The target was a heavy-metal-associated domain protein from Burkholderiales.

Target sequence: MNIIDLDVQGMTCGACVQRVTTALAPIDGVQDVAVDLRAGRVRVTAEANVAPSQLISALAARRYESEVVTNGAPSGQATDSPPPPAAPEGGCCCS

Starting antibody Fv, with the heavy chain (HC) and light chain (LC) each numbered sequentially: VH: EVQLVESGGGLVQPGGSLRLSCAASGFSISNHYIHWVRQAPGKGLEWVASINADLGFTSYADSVKGRFTISADTSKNTAYLQMNSLRAEDTAVYYCARGIKPAARITPRDRILAYWGQGTLVTVSS VL: DIQMTQSPSSLSASVGDRVTITCRASQSIGYYLAWYQQKPGKAPKLLIYSASTLQSGVPSRFSGSRSGTDFTLTISSLQPEDFATYYCQQTFYTFLLTFGQGTKVEIK

Modelled complex:
């Protein structure tokens, strides 16, 4: 099993969790999808045949931009800045 | 050791109200999803409600929406199910359960019910 | 609204028999299915999660498998303590837990 960590833009609420899970979890070889809303990150546990690019493409089809987290890349949890102005409306609008 | 203890069941008339408690020990309810699952006499398991107290998420089965409210008091390490407008079909043993893993992230594993209480009986009858 | 359909609803078997219970999801749920055992008057007990992962302390005669939306619980050699009702449950949807209706395994 491989662990693939993704930095995912625009995840703001519980509905985002289901949309991300629906995009990734049915992919053959994906065994778990764990969403960290506070960090904006998704941890995917998958068989070796699942390429990170496949995960990124699946999220992009749902209008979530993402990239693979490399070792040592900090998430930047302490930001107080407003959300990016160009967040796709295809993400979620959460209360 | 992880334990869940339900209480507050009893006999109530249709239209009445009852509050169930799920007292947790061996873990903090603020770190886990807590679920209520019921079983009518001679019937199967039916999910009722869930709470993630840390993130403030609650969810309900359609059969109980608008009548039941799940809540948590983290200072007492206890989850609650407030049941209003009770109907005969709400008669069941009510279990509380916890997911297999801490809920620091939201994952399908939150809904794998590894720990269960012993249940409390609610009877709705005139 | 996802439905989980178990078959059979009940079965009779003898000690030593191989028992197979199926659960069909009405929608794709990946591997996100759990199996529970319940004896009368007791809370359910987790047996298998993620379709095929055995919970700690569960005997190796229990196994789970998946083919598409069809999931199978197998008991390779039924023991006296295995007479119980078995439930499947999808864990895929974030705000919904759905159980199958149950399969009762009775002594023949």
């Amino acid at each position: 099993m491989n662990i693939i960590d993704l930095d995912v833009q625009g995840m703001t609420c519980g509905a985002c969790v289901q949309r991300v899970t629906t995009a990734l979890a049915p992919i053959d070889g994906v065994q778990d999808v764990a969403v960290d809303l506070r960090a904006g990150r998704v941890r995917v546990t998958a068989e070796a045949n699942v390429a990170p690019s496949q995960l990124i493409s699946a999220l992009a089809a749902r209008r979530y931009e993402s990239e693979v987290v490399t070792n040592g890349a900090p998430s930047g949890q302490a930001t107080d800045s407003p959300p990016p102005p160009a967040a796709p409306e295809g993400g979620c609008c959460c209360s | 050791e992880v334990q869940l203890v339900e209480s507050g069941g009893g006999l109530v008339q249709p239209g009445g109200s009852l509050r169930l408690s799920c007292a947790a020990s061996g873990f903090s309810i603020s770190n886990h999803y807590i679920h209520w699952v019921r079983q009518a006499p001679g019937k199967g398991l039916e999910w009722v409600a869930s709470i993630n107290a840390d993130l403030g998420f609650t969810s309900y089965a359609d059969s109980v929406k608008g009548r039941f409210t799940i809540s948590a008091d983290t200072s007492k390490n206890t989850a609650y199910l407030q049941m209003n407008s009770l109907r005969a079909e709400d008669t069941a043993v009510y279990y509380c359960a916890r997911g297999i893993k801490p809920a620091a992230r939201i994952t399908p594993r939150d809904r794998i019910l590894a720990y269960w209480g012993q249940g409390t009986l609610v009877t709705v009858s005139s | 609204d996802i439905q989980m359909t178990q078959s059979p609803s009940s079965l009779s078997a003898s000690v030593g028999d191989r028992v197979t219970i199926t659960c069909r999801a009405s929608q794709s749920i990946g591997y996100y299915l759990a199996w529970y055992q319940q004896k009368p008057g007791k809370a359910p007990k987790l047996l298998i999660y993620s379709a095929s992962t055995l919970q700690s302390g569960v005997p190796s005669r229990f196994s789970g498998s998946r083919s598409g939306t069809d999931f199978t619980l197998t008991i390779s050699s039924l023991q006296p303590e295995d007479f119980a009702t078995y439930y499947c449950q999808q864990t895929f949807y974030t705000f919904l837990l759905t159980f199958g209706q149950g399969t009762k395994v009775e002594i023949k």

All structures were computer models, and the effects on binding were predicted from them rather than measured.

Upon mutation of HC Thr107→Ser/HC Arg109→Ser, the complex with the target was predicted to form more readily, and this mutant became the working design. In CDR-H3, Thr107 had hydrogen-bonded to target Asp32, and Arg109 had formed a salt bridge with it. HC Ser107 kept only the packing against target Ala34, while HC Ser109 hardly reached Asp32. The lost bonds did not explain the gain, but they appeared to be dispensable.

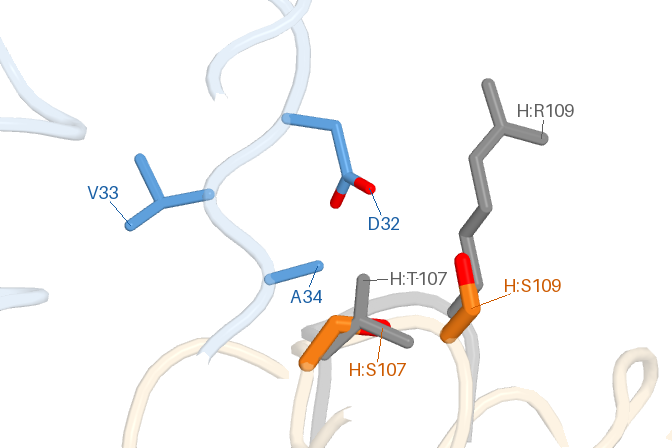
HC Thr107→Ser/HC Arg109→Ser beside target Asp32, Val33 and Ala34, with old side chains gray, new ones orange and target residues blue. Dashes in these pictures mark polar contacts in a single prediction; the description keeps to bonds found in a majority of the models.

HC Arg105→Tyr/LC Phe95→Leu was flagged for a large predicted loss of affinity and was dropped. In CDR-H3, the tyrosine kept the arginine's packing along target Ala34, Val35, Asp36 and Arg43 without holding a like charge near Arg43. In CDR-L3, the leucine still met target Gly14, although neighbouring LC Thr94 lost contact with target Val17. These modest changes did little to explain so large a loss.

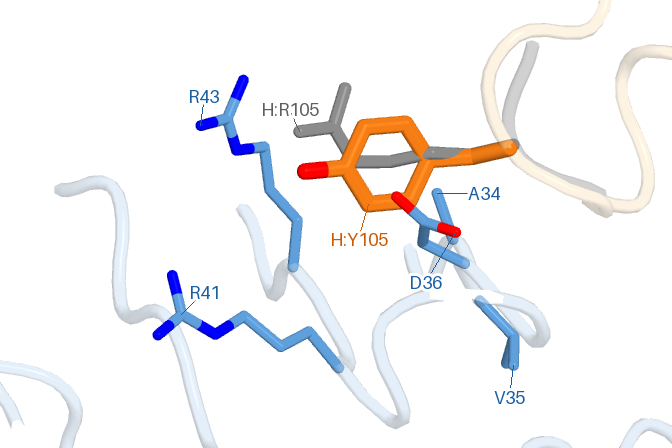
HC Arg105→Tyr with target Ala34, Val35, Asp36, Arg41 and Arg43.

Under HC Asp54→Trp/HC Phe57→His/LC Tyr32→Gly, predicted affinity fell sharply, and the working design stood. The mutant could not be placed reliably on the target, so only the old contacts offered clues. In CDR-H2, Asp54 had formed a salt bridge with target Arg38, and Phe57 had covered target Gly14 and Leu37. In CDR-L1, Tyr32 had rested on target Ala25 and hydrogen-bonded to its backbone. Giving up the charge or either aromatic contact could have been costly.

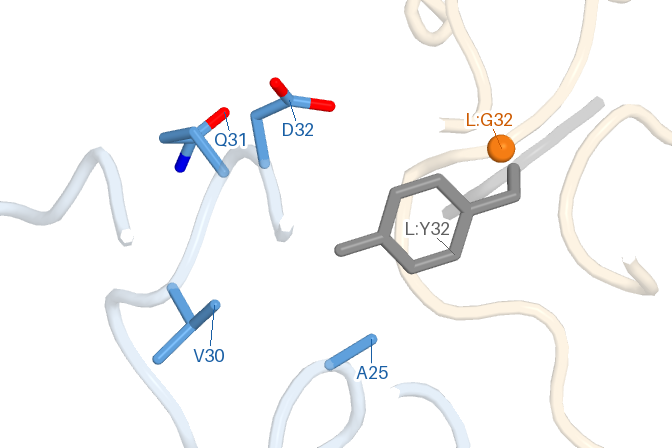
LC Tyr32→Gly with target Ala25, Val30, Gln31 and Asp32.

The HC Pro108→Val/LC Tyr93→Asp/LC Thr94→Val mutant was expected to bind far more weakly than the working design and was set aside. HC Val108 gained packing against target Asp32, but CDR-L3 sat differently on the target helix. LC Asp93 gave up most of the tyrosine's contact with target Gln18, and LC Val94, lacking a hydroxyl, lost the side-chain hydrogen bond to that residue while keeping the backbone one. LC Phe92 also lost contact with target Thr21.

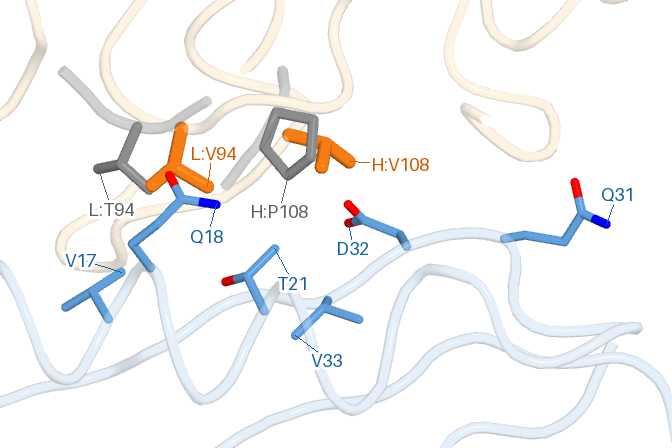
LC Thr94→Val and HC Pro108→Val with target Val17, Gln18, Thr21 and Gln31 to Val33.

Against the target, the HC Pro108→Val/LC Leu96→Ser mutant was predicted to perform worse than the working design and was not kept. Valine at HC 108 only grazed target Asp32 and Val33, as proline had, and neither residue at LC 96 made lasting contact with the target. The contacts left the loss unexplained, though the rigid proline or the hydrophobic leucine may have supported the shape of its loop.

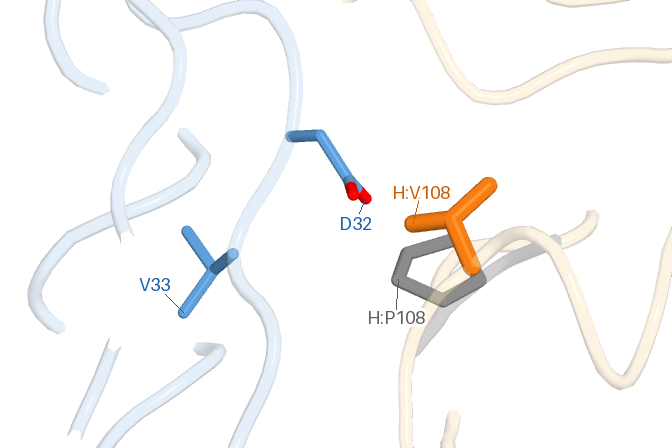
HC Pro108→Val with target Asp32 and Val33.

Upon mutation of HC Arg105→Tyr/LC Phe92→Val/LC Phe95→Leu, the modelled complex formed about as readily as before, so the working design was unchanged. HC Tyr105 lay along target Ala34 to Asp36, and LC Leu95 had no stable partner on the target. Where LC Phe92 had covered target Thr21 and Thr22, valine met Thr22 and Ala25 and made a backbone hydrogen bond to Gln18. The other two mutations had fared far worse without LC Phe92→Val, so the recovery in this background belonged to the valine. The smaller side chain probably let CDR-L3 settle better against the helix.

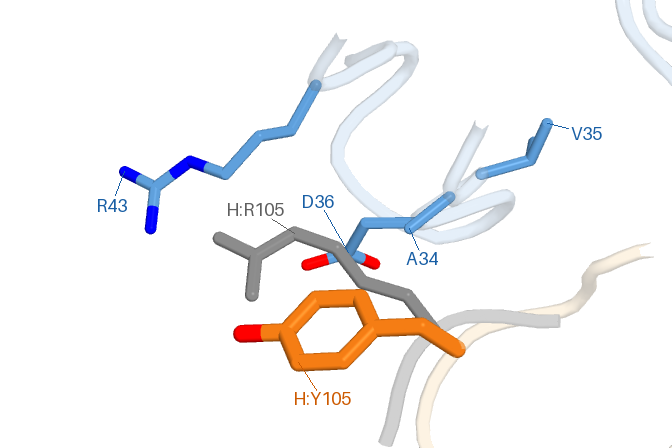
HC Arg105→Tyr with target Ala34, Val35, Asp36 and Arg43.

HC Ser109→Trp/LC Phe92→Trp drew a flag for a large loss of computed affinity and was discarded. No dependable binding arrangement emerged. HC Ser109 had sat at the fringe of target Asp32, and LC Phe92 against target Thr21 and Thr22. A bulky indole may have been hard to accommodate at either site, but the two effects could not be separated.

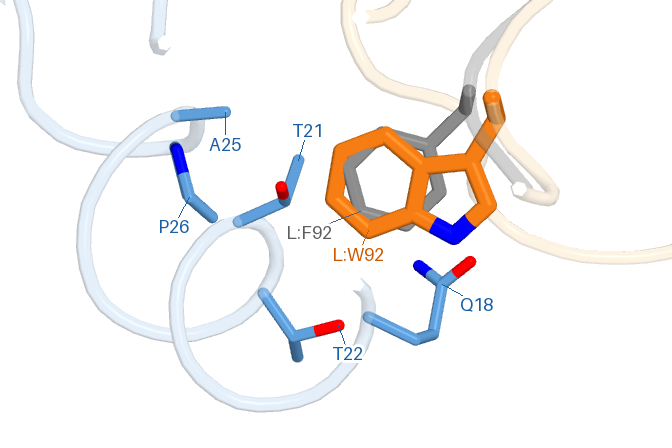
LC Phe92→Trp with target Gln18, Thr21, Thr22, Ala25 and Pro26.

Under HC Phe57→Ile/HC Thr58→Ile/LC Phe95→Lys, modelled affinity moved steeply downward, and the mutations were not carried forward. HC Ile57 lost the ring's contact with target Leu37 and only brushed Gly14, while HC 58 made no steady contact before or after. LC Lys95 left target Gly14 and merely skimmed Ala15 and Gln18. A glycine exposes backbone on which flat rings can lie, so removing both phenylalanines plausibly outweighed a new hydrogen bond from LC Tyr32 to the backbone of target Val33.

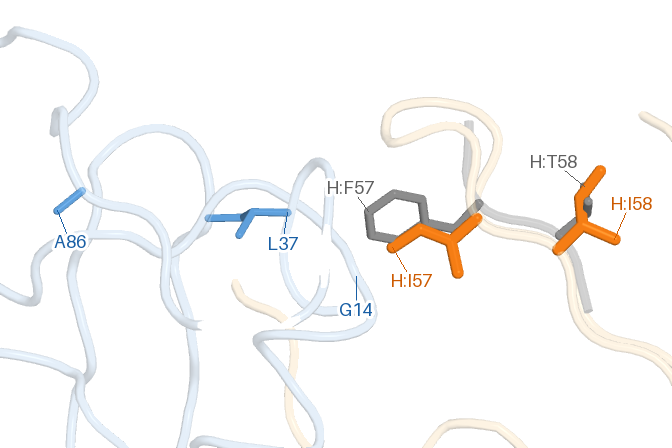
HC Phe57→Ile/HC Thr58→Ile with target Gly14, Leu37 and Ala86.

The HC Asp54→Asn/HC Ser109→Glu/LC Phe92→Tyr mutant was expected to bind much more weakly than the working design, which stayed in place. Its position on the target was too uncertain to show contacts. On chemical grounds, HC Asn54 could not keep the salt bridge to target Arg38, and HC Glu109 may have been repelled by target Asp32. LC Tyr92 also added a hydroxyl to a ring that had already been touching the target helix.

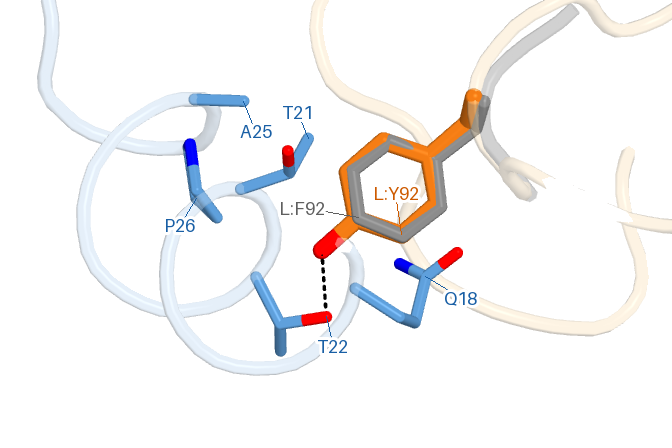
LC Phe92→Tyr with target Gln18, Thr21, Thr22, Ala25 and Pro26.

Against the target, HC Arg105→Tyr/LC Tyr93→Asp performed worse than the working design in the predictions and was dropped. HC Tyr105 held target Ala34 to Asp36 but no longer met Arg43. LC Asp93 scarcely reached target Gln18, where the tyrosine had packed, and LC Phe92 lost target Thr21. Any relief of charge repulsion at HC 105 seemed insufficient to offset the thinner packing.

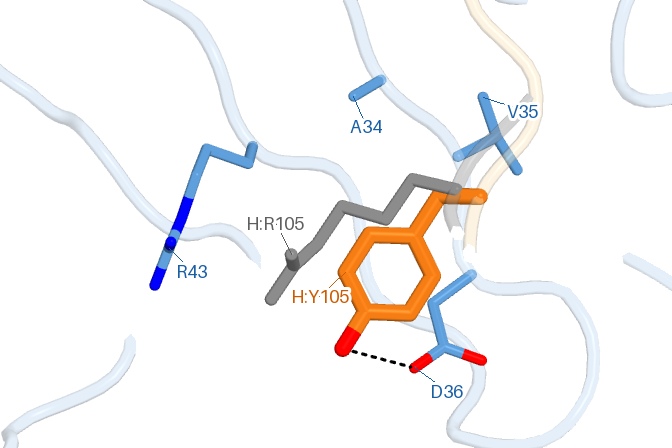
HC Arg105→Tyr beside target Ala34 to Asp36 and Arg43.

Upon mutation of HC Ser107→Pro/LC Tyr31→Gly/LC Phe95→Tyr, the complex was predicted to form far less readily, and the mutant was rejected. It gave no trustworthy pose. Previously, HC Ser107 had packed against target Ala34, LC Tyr31 had lightly touched target Val30 and Gln31, and LC Phe95 had covered target Gly14. Proline might have disturbed the adjacent backbone pairing of HC Ile106 with target Val35, but no single cause could be identified.

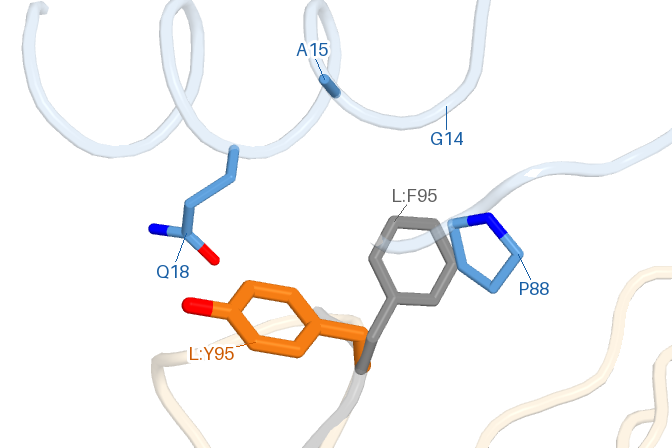
LC Phe95→Tyr, with the mutant laid onto the earlier design's pose, near target Gly14, Ala15, Gln18 and Pro88.

HC Leu55→Trp/HC Arg105→Gln/LC Phe92→Tyr was flagged for a steep predicted drop in affinity and was not adopted. HC Trp55 added target Leu37 to the leucine's contact with Arg38, but HC Asp54 lost its backbone hydrogen bond to that arginine. HC Gln105 kept the packing along target Ala34 to Asp36. LC Tyr92 shifted from target Thr21 and Thr22 to Ala25 and Pro26, suggesting that the longer side chain did not fit the old site.

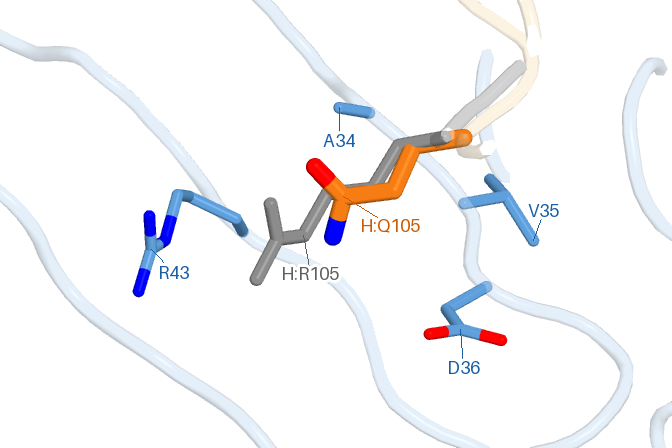
HC Arg105→Gln with target Ala34, Val35, Asp36 and Arg43.

Under HC Arg105→Met/LC Tyr32→Phe/LC Phe92→Val, predicted affinity moved sharply upward, and this mutant became the working design. HC Met105 laid a neutral, flexible chain along target Ala34 to Asp36, removing the like charge near Arg43. LC Phe32 gave up the hydrogen bond to the backbone of target Ala25 but spread its packing over Ala25, Gln31 and Asp32. LC Val92 again met target Thr22 and Ala25 and made its backbone hydrogen bond to Gln18.

Other contacts shifted too. HC Pro108 reached target Thr21, LC Tyr93 moved from target Gln18 to Thr22, and framework LC Arg66 formed a salt bridge with target Asp28. LC Thr94 lost its contact with target Val17 and its backbone bond to Gln18. The light chain appeared to have reseated, although the gain could not be divided among the three mutations.

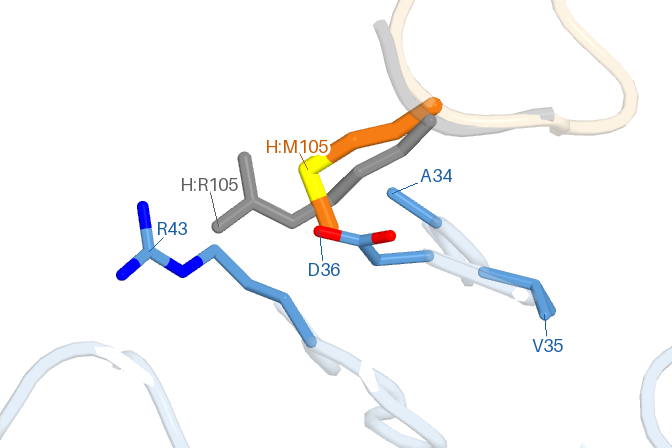
HC Arg105→Met with target Ala34, Val35, Asp36 and Arg43.

The HC Pro108→Val/LC Leu96→Ser mutant of this new working design was expected to bind far more weakly than its parent and was discarded. HC Val108 traded the proline's contact with target Thr21 for packing against Asp32 and a backbone hydrogen bond with Val33. LC 96 still had no steady target contact, and HC Asp54 lost its salt bridge to target Arg38. The pair had now been unfavorable in two backgrounds, perhaps through altered loop shape.

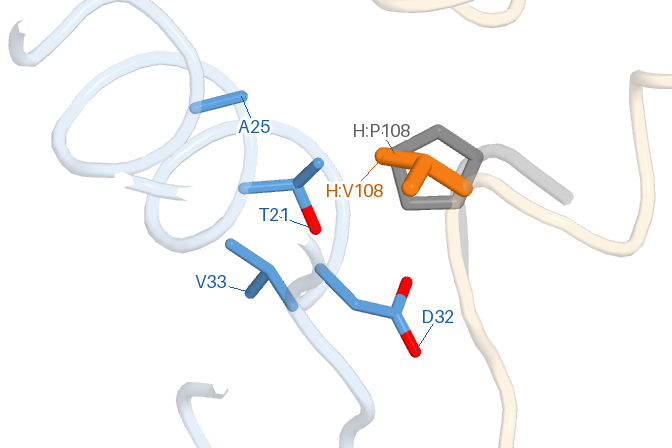
HC Pro108→Val with target Thr21, Ala25, Asp32 and Val33.

Against the target, HC Pro108→Val/LC Phe32→Trp/LC Tyr93→Asp was computed to perform far worse than the working design and was set aside. Each new residue made a hydrogen bond: HC Val108 to the backbone of target Val33, LC Trp32 to that of target Ala25, and LC Asp93 to target Gln18. However, HC 108 left target Thr21 and LC 93 left target Thr22. The HC Asp54 salt bridge and the LC Val92 backbone bond also disappeared, and the new bonds apparently did not compensate.

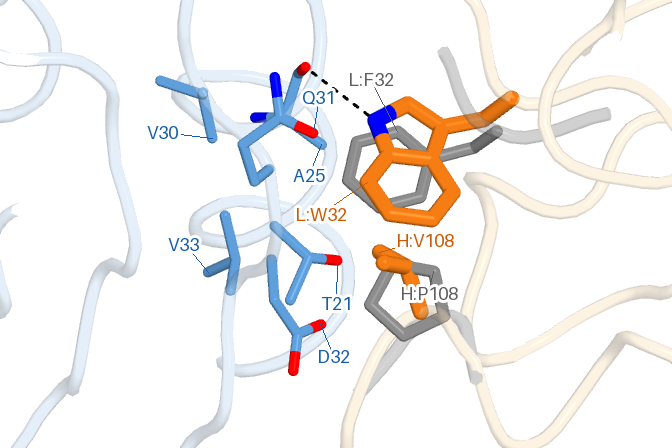
LC Phe32→Trp and HC Pro108→Val with target Thr21, Ala25 and Val30 to Val33.

Upon mutation of LC Tyr93→Asp/LC Thr94→Val, the modelled complex formed less readily, and the working design was retained. LC Asp93 lost the tyrosine's contact with target Thr22 and only grazed Gln18. LC Val94 added packing against target Val17, as did LC Phe95 against target Gly14 and Gln18. These gains seemed outweighed by LC Val92 losing its hold on target Gln18 and Ala25, and by HC Asp54 losing its salt bridge.

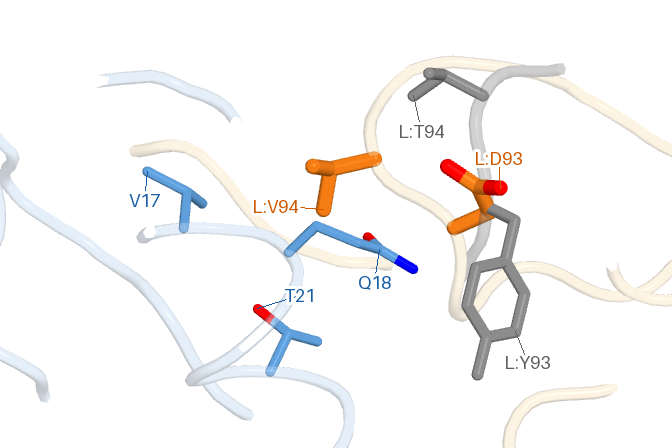
LC Tyr93→Asp/LC Thr94→Val, with the old binder laid onto the new pose, near target Val17, Gln18 and Thr21.

LC Phe32→Trp/LC Tyr93→Asp raised a flag for a large predicted affinity loss and was dropped. LC Trp32 kept the phenylalanine's packing and bonded to the backbone of target Ala25, while LC Asp93 exchanged target Thr22 for a hydrogen bond to Gln18. LC Val92 lost its contacts with those same Ala25 and Gln18 residues, as though displaced by the new side chains.

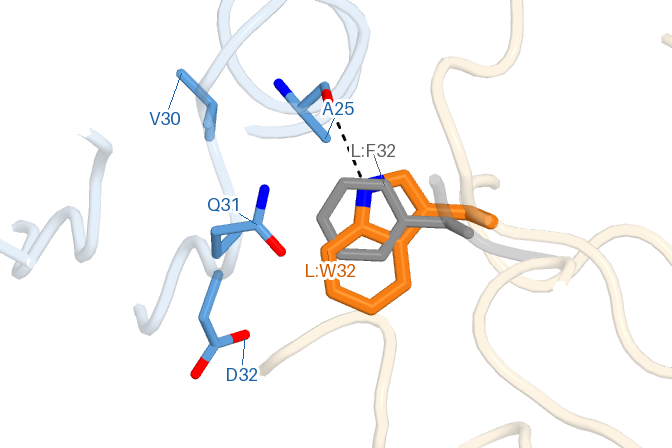
LC Phe32→Trp with target Ala25, Val30, Gln31 and Asp32.

Under HC Met105→Tyr/LC Phe32→Trp/LC Tyr93→Asp, computed affinity fell far below that of the working design, and the mutant was not kept. HC Tyr105 covered target Ala34 to Asp36 as methionine had. The light-chain pair made the same hydrogen bonds as in the preceding mutant, and LC Val92 again lost target Gln18 and Ala25. Tyrosine did not rescue that pair, and its own effect remained unclear.

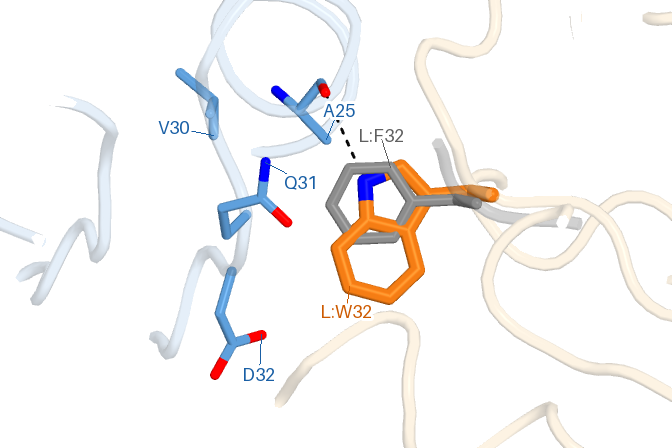
LC Phe32→Trp beside target Ala25 and Val30 to Asp32.

The best design overall carried HC Arg105→Met/HC Thr107→Ser/HC Arg109→Ser/LC Tyr32→Phe/LC Phe92→Val. It was predicted to bind far better than the starting antibody, and its interface was modelled with confidence.

Final sequence: VH: EVQLVESGGGLVQPGGSLRLSCAASGFSISNHYIHWVRQAPGKGLEWVASINADLGFTSYADSVKGRFTISADTSKNTAYLQMNSLRAEDTAVYYCARGIKPAAMISPSDRILAYWGQGTLVTVSS VL: DIQMTQSPSSLSASVGDRVTITCRASQSIGYFLAWYQQKPGKAPKLLIYSASTLQSGVPSRFSGSRSGTDFTLTISSLQPEDFATYYCQQTVYTFLLTFGQGTKVEIK

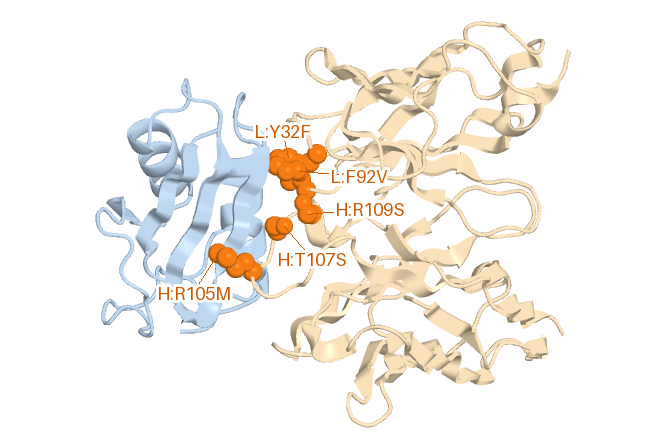
The whole final complex, with the target pale blue, the binder pale orange and the side chains that differ from the start as orange spheres.

The predictions favored uncharged CDR-H3 side chains along the target strand from Asp32 to Asp36, with methionine at HC 105 and serines at HC 107 and 109. HC Pro108 rested on target Thr21, and HC Ile106, never varied, packed against target Val17 and paired with the backbone of Val35. In CDR-H2, the favored set was acidic Asp54 and aliphatic Leu55 at target Arg38, with aromatic Phe57 over target Cys13, Gly14 and Leu37.

On the light chain, the clearest predicted preference was for valine over phenylalanine at LC 92, a small hydrophobic residue against target Thr22 and Ala25 with a backbone bond to Gln18. Around it, the best model placed LC Phe32 over target Ala25, Gln31 and Asp32, LC Tyr31 on Gln31, LC Tyr93 on Thr22 and LC Thr94 on Gln18. LC Ser28 bonded to the backbone of target Pro26, and LC Arg66 paired with target Asp28.

The predictions disfavored combinations containing tyrosine or tryptophan at LC 92, glycine or tryptophan at LC 32, aspartate at LC 93, valine at HC 108, or replacements of HC Asp54 or HC Phe57, though none of these was tried alone. No mutant that replaced LC Phe95 came out ahead. Overall, the models favored preserving the fit against the target helix and strand over adding hydrogen bonds at its expense.